A tyrosine on a strand of the target, with other aromatic side chains nearby, marks this site on a phage ABA sandwich domain-containing protein. The binder is a 69-residue minibinder with three helices. Nothing here is measured: the structures are computed, and every effect on binding reflects how a structure prediction model judges the interface.

Target sequence: MKKYNCNNTLEYVHEAARMCRAFDKCNGCDGCPLVKKSCCGIFDVTPEHIRRVQAWSDNHPEITLTGKQVEIFKALNLLGFRYIAKDSDGAVYAFTERPGKGLEAWGGNGEYFSVKVLRSEVSAAISALVNWSDEEPLCIAEALEQAEEANP

Starting binder: QARRAGFSSEFSRRALERFFDYLERRQRSDNVRSGKHNTLSFIKRIREQARTNPEVRELLLELMEDVEQ

A model of the two together, with the target as the first chain:
């Protein structure tokens, strides 16, 4: 996966835009590192903003989906699932609401199911995108948007 | 497509019912393992979506295990 250096102006703009789209698709601007007093600070390129975008970029590697993975994610999205995460035992789940990472497993109040009930090649394609080491769950809408930008 | 024939449509409905039964059994096992309070309500929701939306039926048939054995 490509690692971005946000001290480079083009890479900063790329990652700041990617971050903004990710918040808009999943959480809105709530919690966005560049929001100040209800105003978007995305155009105020300061050393502090560069550091914040760099931190976000380091924790959110760019997601590249194959054509098959795009089809799978579109189906999950249509069915109301929004997040994918892998537990410490390797079990992978799709969630309707953002799960929280616990000591050994992801959990929350939303609906979920084990992707293992799907066809084995589908389950494997989803499982390849997530790891227990991830600090955050995979957002399906963000992954689809990134794939759409790569193949307009 | 051939799957749109009347016999094909009934075959698809039965395949989906077997898949939903399997999914329910599997989800009950996962609830015991995980300790999660997740209900089986999503199965009812998805079953209703499949009943009323042909696009959902097609997607489910492409995603699920073939349980016709």
């Amino acid at each position: 996966m490509k690692k971005y250096n946000c001290n480079n102006t083009l890479e900063y703009v790329h990652e700041a835009a990617r971050m903004c789209r990710a918040f808009d698709k999943c959480n809105g601007c709530d919690g966005c590192p560049l929001v100040k007093k209800s105003c978007c600070g995305i155009f105020d390129v300061t050393p502090e903003h560069i550091r914040r975008v760099q931190a976000w970029s380091d924790n959110h590697p760019e997601i590249t989906l194959t054509g098959k993975q795009v089809e799978i994610f579109k189906a999950l999205n249509l069915l109301g699932f929004r997040y994918i995460a892998k537990d410490s035992d390797g079990a992978v789940y799709a969630f309707t609401e953002r799960p929280g990472k616990g000591l050994e497993a992801w959990g929350g109040n939303g609906e979920y199911f084990s992707v293992k009930v799907l066809r084995s090649e589908v389950s494997a394609a989803i499982s390849a995108l997530v790891n227990w080491s991830d600090e955050e769950p995979l957002c399906i809408a963000e992954a689809l948007e990134q794939a759409e930008e790569a193949n307009p | 497509q051939a799957r749109r024939a009347g016999f094909s449509s009934e075959f698809s409905r039965r395949a989906l019912e077997r898949f939903f039964d399997y999914l329910e059994r599997r989800q009950r096992s996962d609830n015991v393992r995980s300790g999660k309070h997740n209900t089986l309500s999503f199965i009812k929701r998805i079953r209703e979506q499949a009943r009323t939306n042909p696009e959902v039926r097609e997607l489910l048939l492409e995603l699920m295990e073939d349980v016709e054995q």

That tyrosine is the target's Tyr112. Every mutation below is in the binder and is compared with the baseline, the best design up to that point.

## Trial 1

Q: What does Met64→Glu do in the loop after helix 3?

A: It ranks lower, and the baseline stays. Met64 only grazes the target's Arg119, yet with glutamate the model cannot place the binder reliably. An acid near an arginine might seem attractive, so the contacts do not explain the loss.

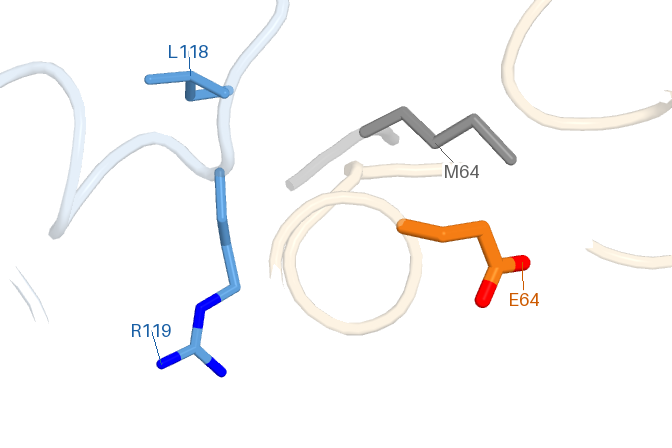
Met64→Glu near the target's Leu118 and Arg119, with the old side chain gray, the new one orange and target residues blue. In every panel, a dashed line is a polar contact in that particular model; some don't hold up in repeat predictions, and the text doesn't count them.

## Trial 2

Q: How does Phe19→Ile fare in helix 1?

A: Predicted binding is about the same, so Phe19 stays. The ring brushes the target's Val117 and Leu118, while isoleucine makes no lasting contact. Elsewhere, the binder's Met64 settles against Leu118 and its Asp66 nears the target's like-charged Glu121, changes that may offset each other.

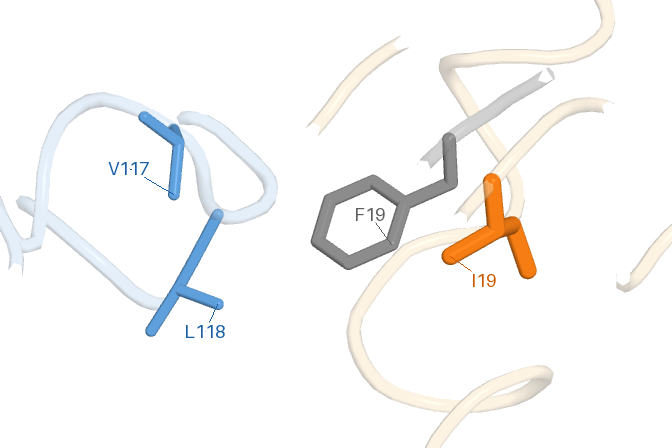
Phe19→Ile beside the target's Val117 and Leu118.

## Trial 3

Q: What follows from Leu23→Lys, one turn along helix 1?

A: Predicted binding is weaker, and leucine is retained. Leu23 rests on the target's Val117, whereas the lysine variant has no dependable pose. A charged side chain is probably a poor cover for this hydrophobic spot.

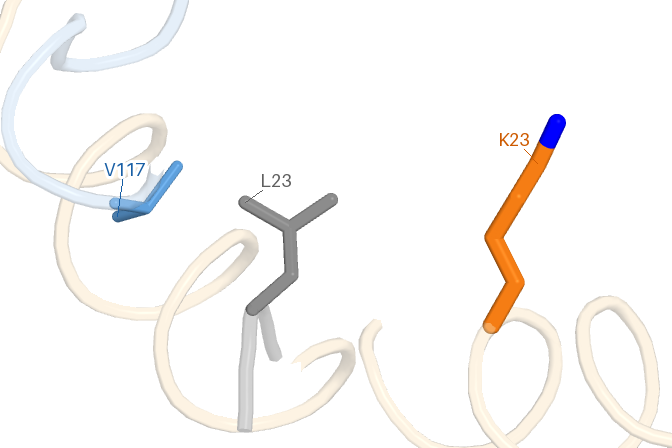
Leu23→Lys next to the target's Val117.

## Trial 4

Q: What is the effect of Asp30→Val in helix 1?

A: It is expected to hurt and is dropped. Asp30 lies against the target's Tyr93, and with valine the binder's placement becomes uncertain. Valine cannot hydrogen-bond to a tyrosine hydroxyl, and its branching suits helices poorly; either could matter.

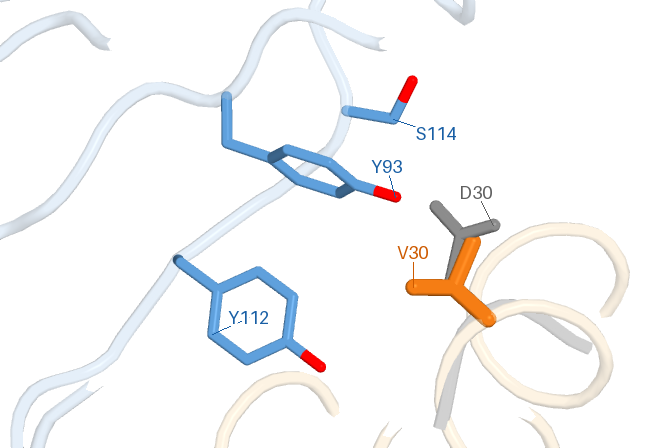
Asp30→Val among the target's Tyr93, Tyr112 and Ser114.

## Trial 5

Q: How does Arg33→Met, late in helix 1, compare?

A: The variant is less likely to bind, by the model, so Arg33 remains. Arginine forms a salt bridge with the target's Asp89 and a hydrogen bond with Tyr93. Methionine is long but offers no charge or donor, which may be why no convincing complex emerges.

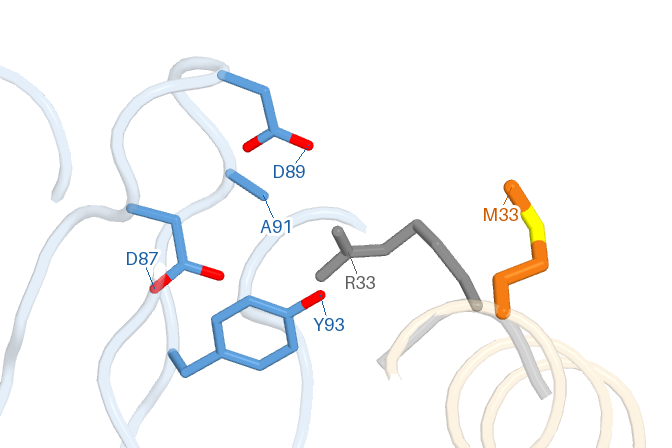
Arg33→Met near the target's Asp87, Asp89 and Tyr93.

## Trial 6

Q: What happens with Asn38→Gln in the loop before helix 2, Arg45→Asp in helix 2 and Leu60→Ile in helix 3?

A: The combination ranks lower and is set aside. In the baseline, Asn38 lies against the target's Glu111 and Tyr112 and hydrogen-bonds to the Tyr112 backbone. Arg45 pairs with Glu111 and bonds to the backbone of the target's Leu79, which Leu60 just grazes. The variant has no reliable pose. Aspartate could repel Glu111, but the blame cannot be pinned on one mutation.

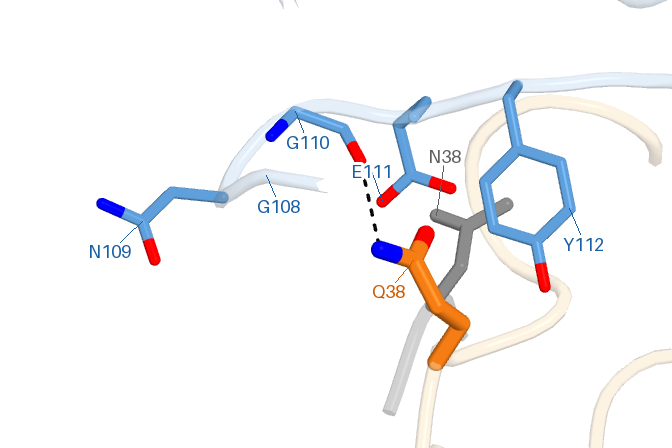
Asn38→Gln beside the target's Gly110, Glu111 and Tyr112.

## Trial 7

Q: What does Asn38→Trp do alone in that loop?

A: Predicted affinity is lower, and the baseline holds. Tryptophan replaces the small amide that bonds to the target's Tyr112 backbone, and the model no longer settles on a pose. The large ring may not fit so close to the target's main chain.

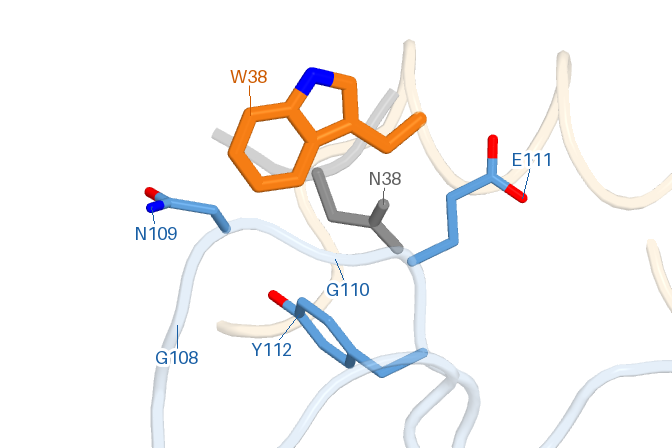
Asn38→Trp by the target's Gly110, Glu111 and Tyr112.

## Trial 8

Q: And Asn38→Met, a slimmer, flexible side chain?

A: This also ranks lower and is not kept. The docking is again uncertain. Methionine can bend around obstacles but cannot reproduce asparagine's bond to the target's Tyr112 backbone, so ring bulk is unlikely to be the whole story.

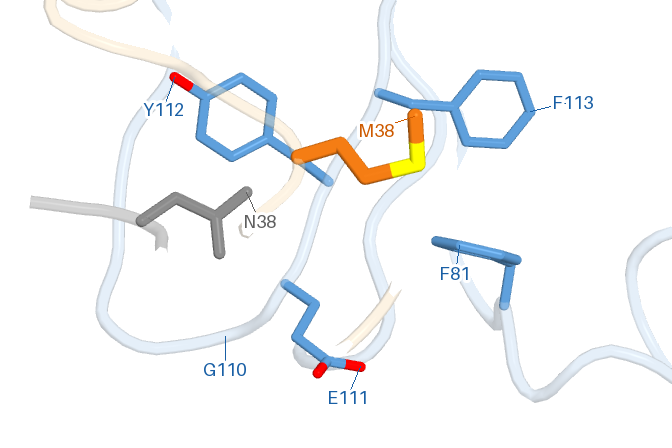
Asn38→Met near the target's Glu111, Tyr112 and Phe113.

## Trial 9

Q: How does Asn38→Leu, closer to the original shape, perform?

A: Predicted binding is weaker, so Asn38 stays. Leucine branches where asparagine does but is nonpolar, and it too leaves the pose unresolved. This suggests that the amide's bond to the target's Tyr112 matters more than shape alone.

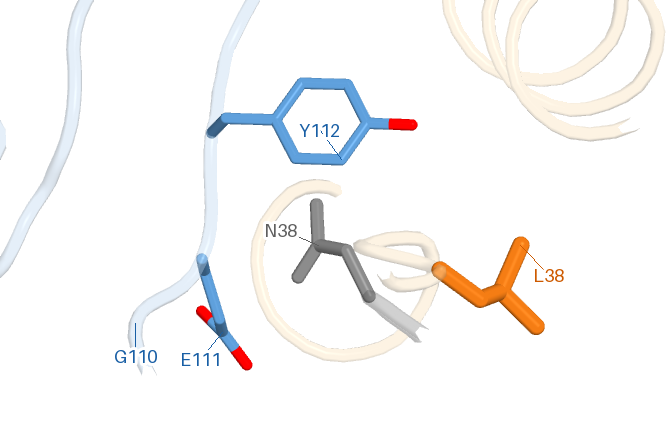
Asn38→Leu against the target's Gly110, Glu111 and Tyr112.

## Trial 10

Q: What comes of Lys36→Arg, in the loop after helix 1, together with Glu65→Ala in the tail?

A: The pair ranks higher and becomes the baseline. Arg36 keeps lysine's hydrogen bond to the target's Trp106 backbone and its packing on Tyr112. Glu65 lies against the target's Leu118 and Arg119, whereas Ala65 makes a backbone-to-backbone hydrogen bond with Val117. The binder's Phe19 also closes onto Val117. The smaller residue may let the tail sit closer, but neither mutation is tested alone.

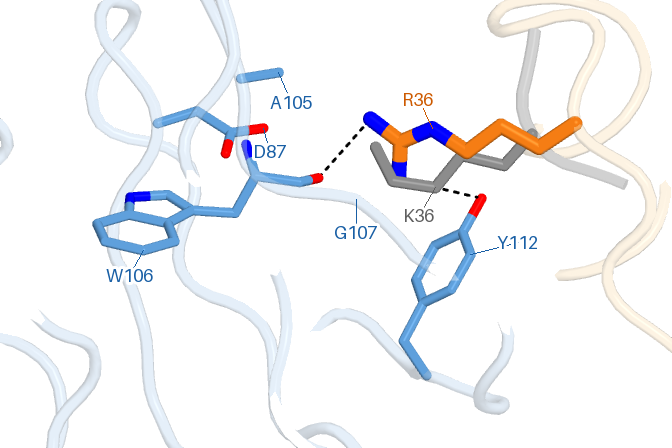
Lys36→Arg among the target's Asp87, Trp106 and Tyr112.

## Trial 11

Q: What does the charge reversal Arg26→Glu do in helix 1?

A: Predicted affinity is higher, and Glu26 is carried forward. Arginine hydrogen-bonds to the target's Ser114; glutamate instead forms a salt bridge with Lys116 while still resting on Val117. The binder's Asp30 gains hydrogen bonds to Tyr93 and Tyr112. Arg26 sits near the like-charged Lys116 in the starting design, so matching charges is a plausible reason for the gain.

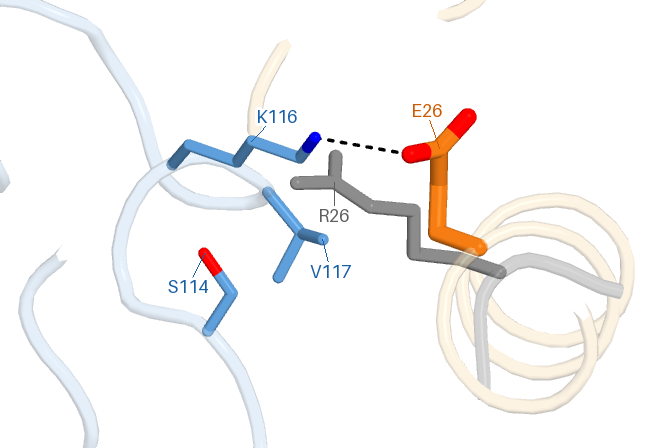
Arg26→Glu facing the target's Ser114, Lys116 and Val117.

## Trial 12

Q: How does Arg36→Ile fare in the loop after helix 1?

A: It ranks far lower and is discarded. In the present baseline, Arg36 forms a salt bridge with the target's Asp87, lies against and hydrogen-bonds to Tyr93 and Tyr112, and bonds to the Trp106 backbone. Short, nonpolar isoleucine can supply none of the polar links, which probably explains the lack of a credible pose.

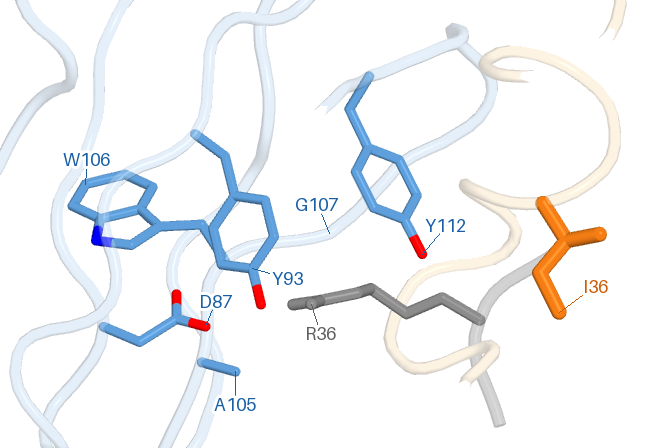
Arg36→Ile near the target's Asp87, Tyr93, Trp106 and Tyr112.

## Trial 13

Q: What about an aromatic ring there, Arg36→Phe?

A: Predicted binding is much weaker, and Arg36 remains. Phenylalanine could in principle stack on the target's tyrosines, yet the model finds no trustworthy placement. With the isoleucine result, this implies that the position needs charge or hydrogen bonding as well as packing.

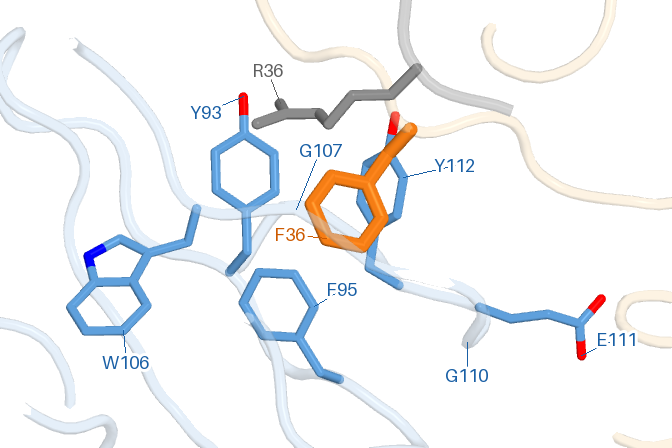
Arg36→Phe among the target's Tyr93, Trp106 and Tyr112.

## Trial 14

Q: What is the effect of Asn31→Val in helix 1?

A: The ranking is essentially unchanged, so Asn31 stays. Its hydrogen bond to the target's Tyr112 gives way to a glancing contact, and the binder's Arg36 loses its own bond to that tyrosine. The binder's Ser34 and Gln27 may compensate: Ser34 bonds to Tyr112, while Gln27 bonds to its backbone and rests on Phe113.

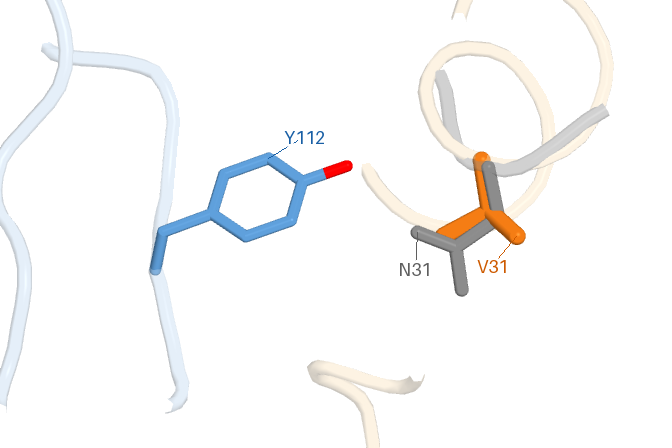
Asn31→Val beside the target's Tyr112.

## Trial 15

Q: What do Leu40→Met and Arg45→Ala do together in helix 2?

A: They are expected to hurt, and neither is kept. Position 40 only skims the target's Glu111 with either side chain. Ala45 loses arginine's hydrogen bond to the Leu79 backbone and makes no lasting contact, and the binder's Arg36 lets go of the Trp106 backbone. Shortening Arg45 is the likelier cause, though it is not isolated.

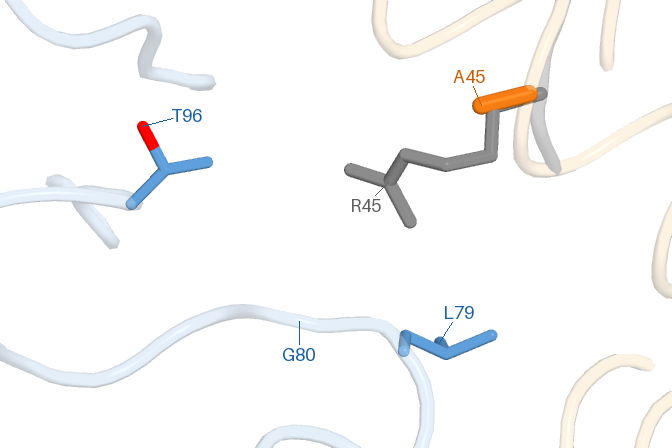
Arg45→Ala near the target's Leu79, Gly80 and Thr96.

## Trial 16

Q: How does Asn38→Ile, in the loop before helix 2, compare with the current baseline?

A: The variant is far less likely to bind, by the model, and is dropped. Asn38 still lies on the target's Tyr112 and bonds to its backbone, while isoleucine yields no settled pose. As with the other hydrophobic replacements, losing the small amide is the probable cost.

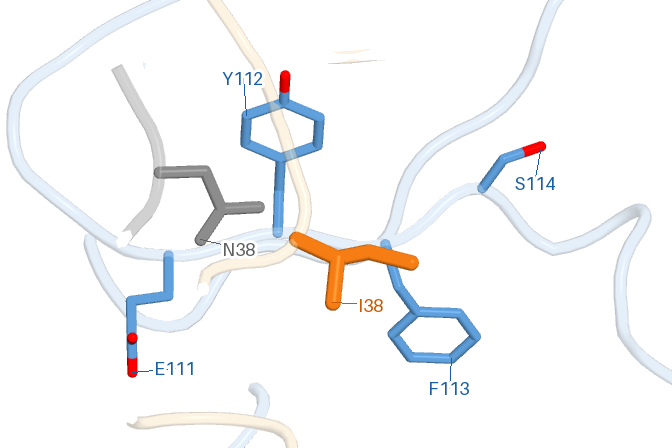
Asn38→Ile by the target's Glu111, Tyr112 and Phe113.

## Trial 17

Q: What does Met64→Lys do in the tail?

A: It is expected to help, and it joins the baseline. Both side chains make only light contact with the target's Val117, Leu118 and Arg119, so the contacts do not account for the gain. Glutamate ranks lower here in an earlier baseline, which hints at a charge preference without establishing one.

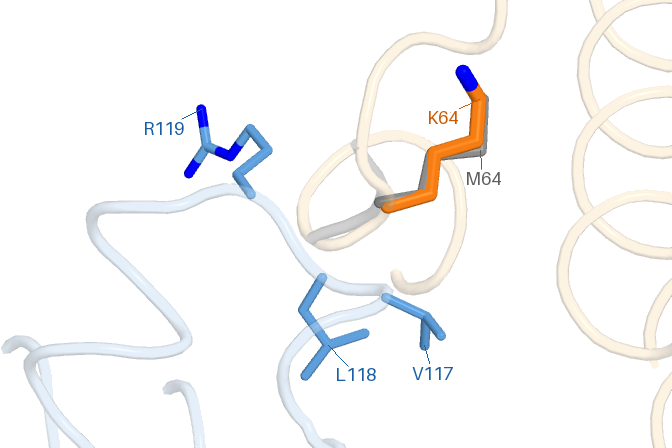
Met64→Lys alongside the target's Val117, Leu118 and Arg119.

## Trial 18

Q: What follows from Phe42→Leu and Ile46→Leu in helix 2, with Leu59→Ala in helix 3?

A: Predicted binding is stronger, and all three are kept. Leu42 retains the packing on the target's Phe81, Glu111 and Phe113, but loses the Tyr112 contact and a backbone hydrogen bond to Glu111. Ile46 rests on Leu79 and Phe81, whereas Leu46 only brushes Leu79. Ala59 stays on the target's Ala75 and adds Leu79.

Elsewhere, the binder's Arg45 now lies against Glu111, Val56 against Leu79 and Leu63 against Ile72. Less bulk may let the helices seat more closely, but the credit belongs to the group.

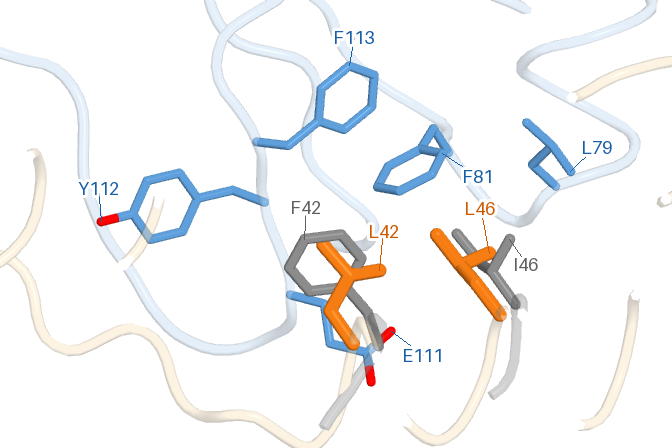
Phe42→Leu and Ile46→Leu near the target's Leu79, Phe81, Glu111 and Phe113.

## What the target wants

The best design carries Arg26→Glu, Lys36→Arg, Phe42→Leu, Ile46→Leu, Leu59→Ala, Met64→Lys and Glu65→Ala. It ranks far higher than the start, and its interface is predicted with confidence.

Final binder: QARRAGFSSEFSRRALERFFDYLEREQRSDNVRSGRHNTLSLIKRLREQARTNPEVREALLELKADVEQ

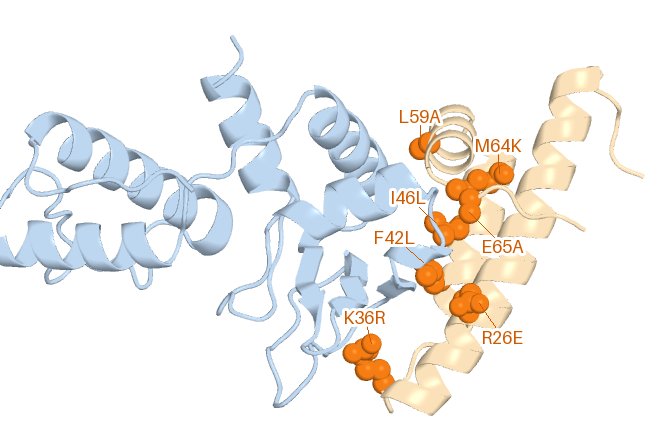
The whole final complex, with the target pale blue, the binder pale orange and side chains that differ from the start as orange spheres.

Around the target's Tyr93 and Tyr112, the predictions favor polar binder side chains: Asp30 to hydrogen-bond with the tyrosines, Arg36 to lie against them and reach Asp87, and a small amide at position 38. They also favor complementary charges, with the binder's Glu26 facing Lys116, Arg45 facing Glu111 and Glu62 facing Arg119.

Hydrophobic side chains suit the rest of the modelled interface. The binder's Phe19, Tyr22 and Leu23 cover Val117, and Leu42 meets Phe81 and Phe113. Its Val56, Ala59, Leu60 and Leu63 line the target helix running through Ile72 and Leu79, where extra bulk seems unnecessary.

The predictions argue against the nonpolar replacements tried at binder positions 30, 33, 36 and 38, against lysine at 23 and glutamate at 64, and, less certainly, against giving up Arg45.